# Mutating a nanobody against a DUF6869 protein

Our target is a DUF6869 domain-containing protein from the bacterial family Rhodanobacteraceae. The site we are looking at is mostly helical, with aromatic and other nonpolar side chains set among many acidic ones.

Here is the target: MNAASDIDIAKAWVVVHKAEMDSEVRDANFWAYMSLDELRESNLERYWKVINEIWRLDDSDLILSNLAAGPIEDLLVSAGNIFIERIEVNTKVDERFRVMLGMVWKDDMPDDIWERVERAS

And here is our starting binder, a nanobody of 119 residues: EVQLVESGGGVVQPGGSLRLSCAASGSPLSSYYLYWYRQAAGIERELIATITITGGTDYVDSVKGRFTISRDNSENTMYLQMNSLRAEDTGLYYCAAFREFGGRLYKYWGQGTLVTVSS

The predicted pose of the binder on its target:
Amino acid sequence: MNAASDIDIAKAWVVVHKAEMDSEVRDANFWAYMSLDELRESNLERYWKVINEIWRLDDSDLILSNLAAGPIEDLLVSAGNIFIERIEVNTKVDERFRVMLGMVWKDDMPDDIWERVERAS
Amino acid sequence: EVQLVESGGGVVQPGGSLRLSCAASGSPLSSYYLYWYRQAAGIERELIATITITGGTDYVDSVKGRFTISRDNSENTMYLQMNSLRAEDTGLYYCAAFREFGGRLYKYWGQGTLVTVSS
């Protein structure tokens, strides 16, 4: 149960989402969810790095929709004030990231962060 | 959402055995990755055993060969059989059920059951 690198977490996270439900492949890669969740609680900079590794590895609609619905939304809800400018930059330089941001829901996001998300997407 | 209740903790002498149970309600355990964690005084909670949805098991070295995780989906209950108990096994034991949905990890915890290994 050793710490994994950012790229290893990202690769396994992609594999989990592309594997069949209740499969051995999915089971073998599920640790990526645990690792990413641990980073969300303990190291937001690494969390952000892994998020960026994920969409750079695989920008399919499946992966982007899961990033938007999970990690990106969670980041904006809890720490949007820290990361919103980085998100805005990403949307300007990468069309697929901008498309992904358009999949994010407001949920519990602060109003000022949500307004910026809407403008950027 | 699943609710988890541990039972079976107690006081036991070194070399003894205990069987912990984790009874679930609200959702079938068959849909979850299942875990036993333990927490000794002054130390962060540590993962000690896991059983996957397809039935694969894994253990930390300190308990391997002595502890066995299992599940009974018909009883909606997970178990930890603990043999050859040692003083360092003393702590609060937690069961946990995790699953992924929509890019998020959902984590559910029991309240813990105390195991004390002392002469």

We number each chain sequentially, without an antibody numbering scheme. Keep in mind that every structure and binding effect here is inferred by computation, and none is measured.

At the start, the binder's CDR1 and CDR2 loops gather around target D27, while CDR3 reaches across target F30, Y33 and M34 toward E73 and D74. A script picks the mutations, and each variant is built on and compared with the best design so far, which we call the template.

## G to L at position 102

We begin in CDR3, where binder G102 only grazes target N66, A69 and G70. Against the target, the leucine form is predicted to perform worse than the template. It has no reliable modelled pose, so we cannot trace the cause, and the template stands.

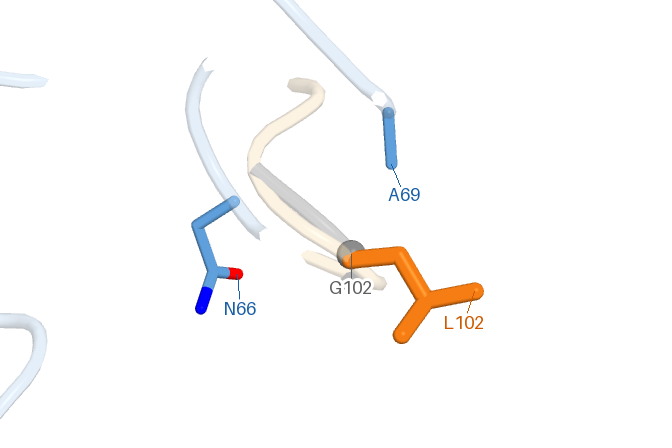
G to L at position 102 beside target N66 and A69, with the old side chain in gray, the new one in orange and target residues in blue. These views use one predicted model apiece and draw its polar contacts as dashes; the text counts only contacts that most of the models share.

## T to V at position 52

Binder T52, in CDR2, rests against target D27 and hydrogen-bonds to it. The valine variant is predicted to bind far better, and it becomes the template.

Valine swaps a hydroxyl for a methyl, giving up the hydrogen bond while staying against D27. Elsewhere, binder R99 gains a salt bridge to target D22, binder E100 stops packing against target R26, and binder K107 comes near the like-charged target R40. Perhaps a nonpolar group of the same shape seats the loops better, though these contacts hardly explain so large a gain.

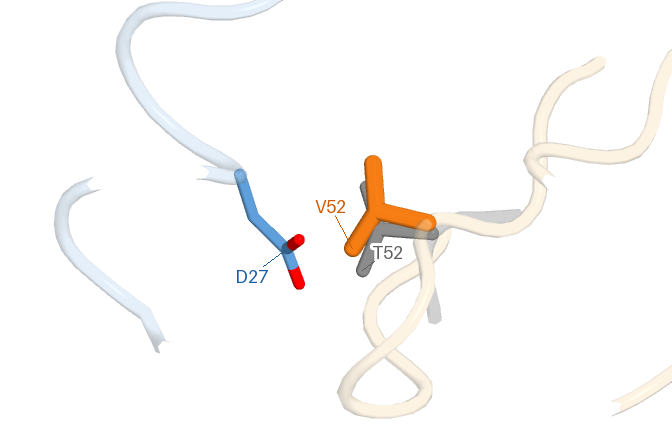
T to V at position 52, with target D27.

## F to A at position 101

Binder F101, in CDR3, has no lasting contact with the target. Evaluated for binding, alanine here is predicted neither to help nor to hurt. It makes no lasting contact either, so the ring appears dispensable. The bridge from binder R99 to target D22 disappears, suggesting that it too matters little. We keep the template.

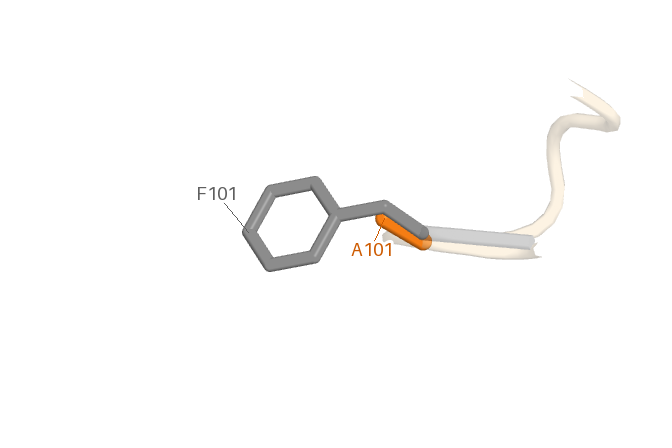
F to A at position 101, with no target residue near enough to draw.

## Y to M at position 33 and R to K at position 99

The binder's Y33, in CDR1, hydrogen-bonds to target D27 and lies against D27 and F30, while its R99, in CDR3, pairs with target D22. With methionine and lysine in their places, predicted affinity falls sharply, and no dependable pose emerges.

Methionine has neither tyrosine's ring nor its hydroxyl, which makes it the likelier culprit, but we cannot separate the two mutations. Neither is kept.

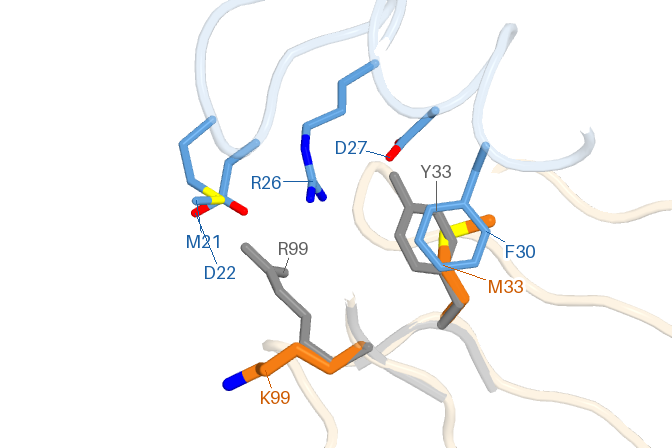
Y to M at position 33 and R to K at position 99, with target M21, D22, R26, D27 and F30.

## V to H at position 52 and L to I at position 105

Binder V52 touches target D27, and binder L105, in CDR3, nestles among target F30, Y33, M34 and D37. As far as predicted binding goes, putting histidine and isoleucine here is strongly detrimental.

The binder's placement becomes uncertain. Histidine may be too bulky, or isoleucine's branch next to the backbone may fit the helix poorly. Either could be responsible, and we carry neither forward.

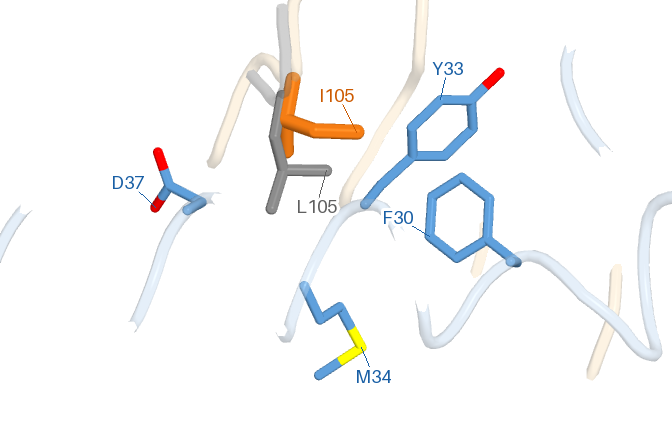
L to I at position 105, with target F30, Y33, M34 and D37.

## F to L at position 98

In the template, F98 of CDR3 leans on target M34. Leucine at this position: likely a far poorer binder, so phenylalanine stays. We have no trustworthy pose to inspect, but aromatic rings pack well with methionine, and a smaller aliphatic side chain may leave a gap.

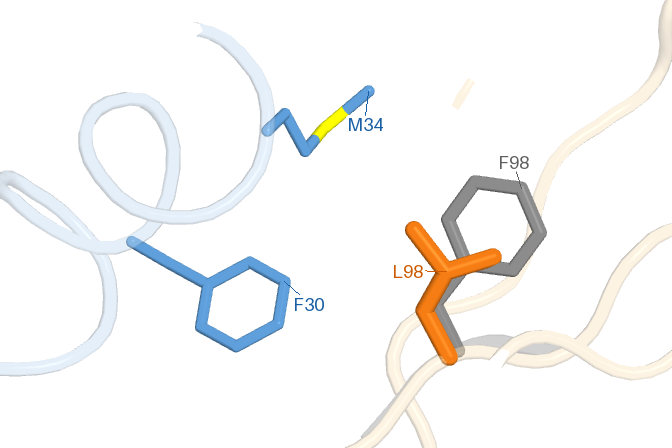
F to L at position 98, with target F30 and M34.

## T to H at position 54

Back in CDR2, binder T54 fits against target S23, E24 and D27, with both backbone and side-chain hydrogen bonds to D27. The histidine form is predicted to perform far worse than the template and is set aside. Its contacts are unresolved, but a ring probably cannot reproduce the close bonding of threonine's small hydroxyl.

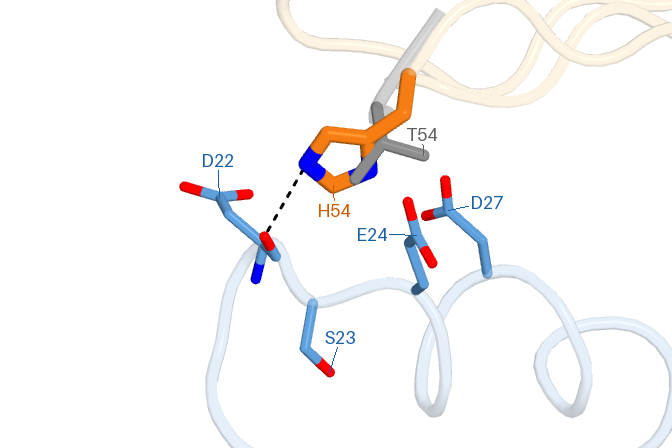
T to H at position 54, with target D22, S23, E24 and D27.

## G to M at position 102

We return to binder G102 and its faint contact with target N66, A69 and G70. The methionine variant is expected to bind much worse, and glycine remains. No clear pose is found. A long side chain may crowd this turn, or the loop in its present form may rely on glycine's flexibility.

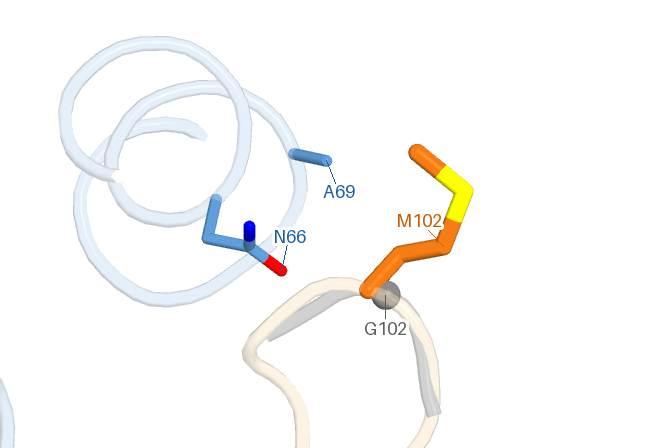
G to M at position 102, with target N66 and A69.

## R to Y at position 104

The template's R104, in CDR3, lies over target G70 and forms salt bridges with E73, D74 and D107. When we evaluate tyrosine here, it badly hurts computed binding and leaves the pose in doubt. The likely reason is that a neutral ring cannot complement this cluster of negative charges. Arginine stays.

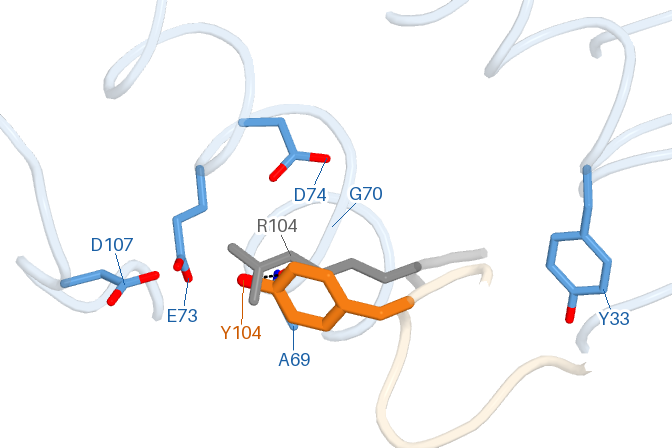
R to Y at position 104, with target residues including G70, E73, D74 and D107.

## I to L at position 53 and R to K at position 104

Binder I53, in CDR2, touches target D22 and bonds through its backbone to D27, while binder R104 faces the acidic cluster we just met. We modify the binder with leucine and lysine, and its predicted affinity falls, so the template holds.

L53 keeps the backbone bond but leaves target D22, as does binder R99. K104 lies against target A69 and G70 and pairs with E73 and D74, but no longer with D107. Lysine's shorter reach may matter, though the lost packing at position 53 could too.

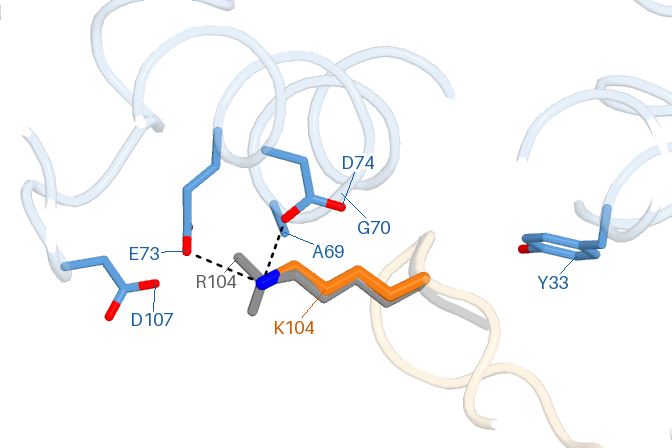
R to K at position 104, with target residues including A69, G70, E73, D74 and D107.

## V to T at position 52 and I to R at position 53

Now threonine returns in place of binder V52, beside target D27, and arginine replaces binder I53, beside target D22. As far as modelled binding goes, the pair is neutral, and the template is unchanged.

T52 regains its hydrogen bond to target D27, R53 only skims target M21, D22 and D27, and binder R99 loses its bridge. Since valine alone ranks far above threonine, arginine may be compensating, perhaps through general attraction to this acidic surface.

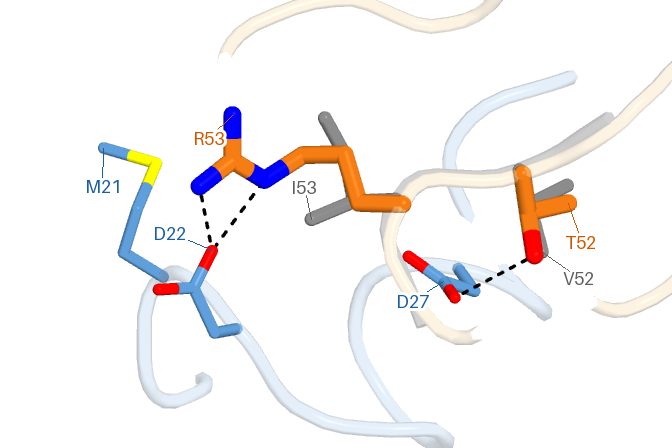
V to T at position 52 and I to R at position 53, with target M21, D22 and D27.

## R to P at position 99 and E to I at position 100

Binder R99 pairs with target D22, and its neighbour E100 pairs with target R26 while lying across target F30 and Y33. Proline and isoleucine here: likely a much poorer binder than the template, which we retain.

Both salt bridges go. P99 makes no stable contact, while I100 still covers the two rings. Binder R104 gains a hydrogen bond to the backbone of target A69, and binder K107 moves away from target R40. Proline may distort CDR3, but this variant does not isolate its effect.

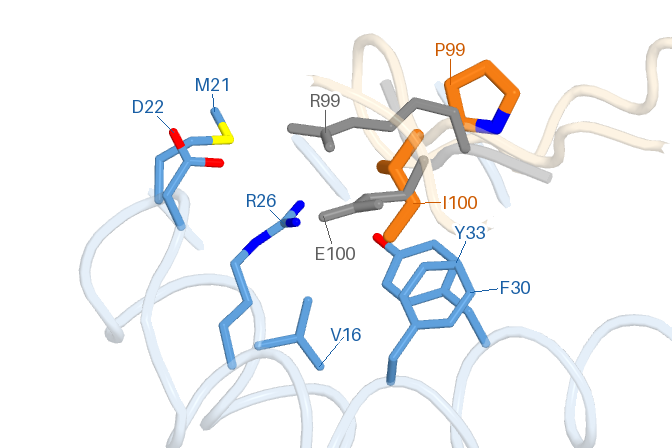
R to P at position 99 and E to I at position 100, with target residues including D22, R26, F30 and Y33.

## L to W at position 105

Recall that binder L105 sits among target F30, Y33, M34 and D37. Against the target, the tryptophan form is computed to perform far worse. It cannot be placed with confidence, plausibly because the double ring overfills a space suited to leucine. We keep L105.

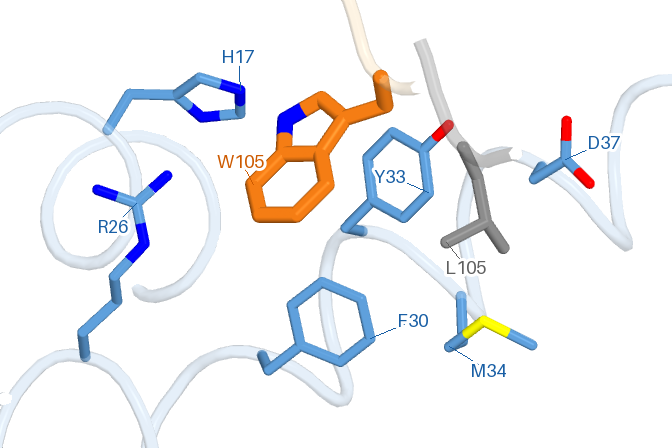
L to W at position 105, with target residues including F30, Y33, M34 and D37.

## G to I at position 103

Binder G103, in CDR3, makes a backbone hydrogen bond to target N66. The isoleucine variant is predicted to bind far worse and is dropped.

I103 presses against target N66 and A69, but the hydrogen bond is gone, along with the bridge from binder R104 to target D107. Binder L47 now touches target M1, and binder F98 touches target F30. The added bulk seems to shift the binder, trading useful polar bonds for less useful packing.

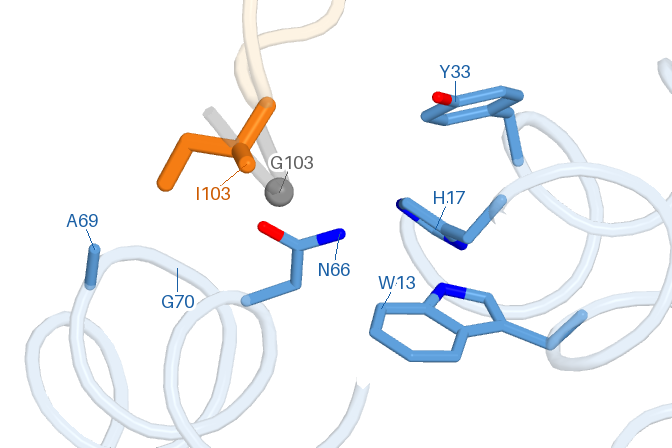
G to I at position 103, with target residues including N66, A69 and G70.

## E to I at position 100 and G to L at position 102

Binder E100 bridges to target R26 and covers target F30 and Y33, while binder G102 brushes target N66, A69 and G70. Evaluated together, isoleucine and leucine help predicted binding, and both enter the template.

I100 gives up the bridge but stays on the rings, and L102 touches the same residues as glycine, just as lightly. Binder R99 loses its bridge, and binder K107 leaves the vicinity of target R40.

A nonpolar residue may suit that aromatic surface better than glutamate does. Notice, though, that each mutation has appeared in a losing variant. Their value seems to depend on the surrounding sequence, and we cannot credit either alone.

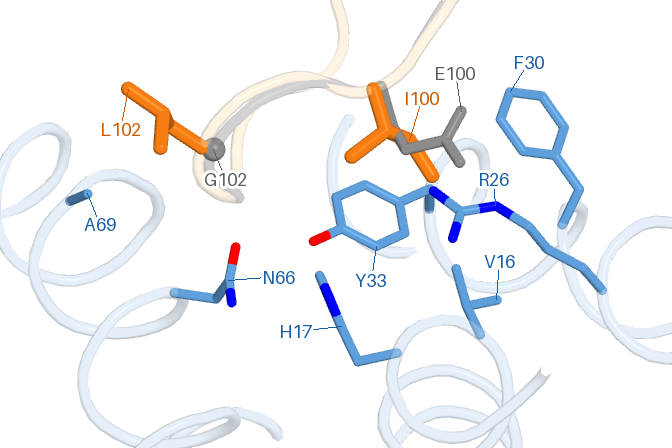
E to I at position 100 and G to L at position 102, with target residues including R26, F30, Y33, N66 and A69.

## Y to L at position 106

Binder Y106, in CDR3, makes no consistent contact with the target. When we change it to leucine, predicted affinity rises, and we carry the mutation forward. L106 makes no consistent contact either, so direct contacts do not explain the gain. An effect on the loop's shape is one possibility.

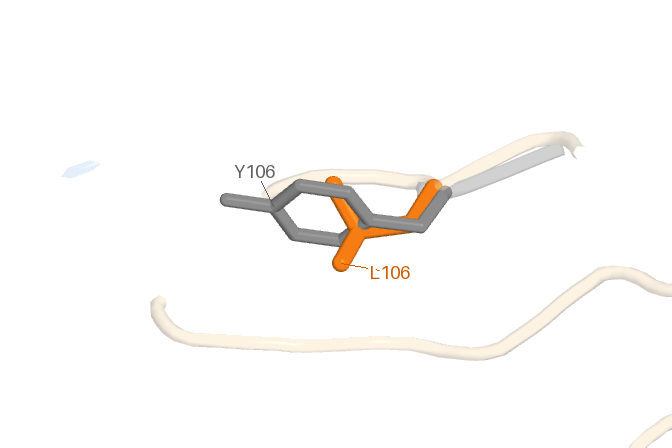
Y to L at position 106, with no target residue near enough to draw.

## What this target wants from a binder

Our best design combines T to V at position 52, E to I at position 100, G to L at position 102 and Y to L at position 106. It is predicted to bind far better than the start, with a confidently modelled interface.

Here is its sequence: EVQLVESGGGVVQPGGSLRLSCAASGSPLSSYYLYWYRQAAGIERELIATIVITGGTDYVDSVKGRFTISRDNSENTMYLQMNSLRAEDTGLYYCAAFRIFLGRLLKYWGQGTLVTVSS

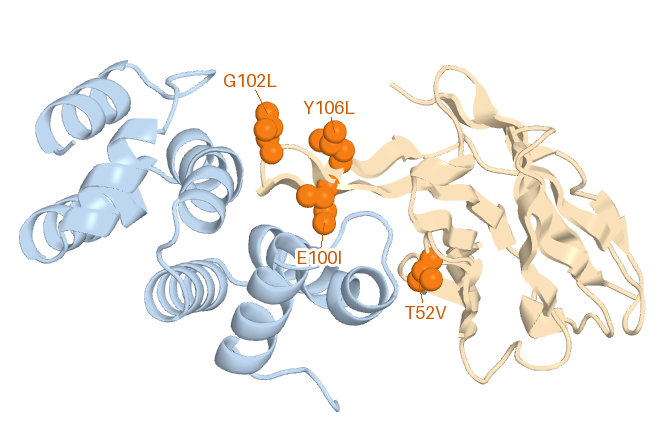
The whole final complex, with the target in pale blue, the binder in pale orange and side chains that differ from the start as orange spheres.

Around target D27, the predictions favor hydrogen bonds from binder Y33, T54 and the backbone of I53, with a compact valine at position 52. Threonine there keeps pace when paired with arginine at 53.

Over target F30, Y33 and M34, they favor closely fitted hydrophobic side chains: the rings of binder Y33, Y35 and F98, leucine at 105, and isoleucine at 100 in combination with leucine at 102. The backbone of that L102 hydrogen-bonds to the backbone of target G70 in the final model.

Toward target E73, D74 and D107, they favor arginine at 104, next to a glycine at 103 whose backbone bonds to target N66. Binder K107 adds salt bridges to target D37 and E41, although it again sits near target R40. Without a steady contact of its own, leucine is preferred to tyrosine at 106.

The predictions argue against extra bulk at binder positions 54, 103 and 105, against losing the ring at 98 or the charge at 104, and against enlarging 102 on its own. They favor preserving these anchors and judging the neighbouring loop residues in combination.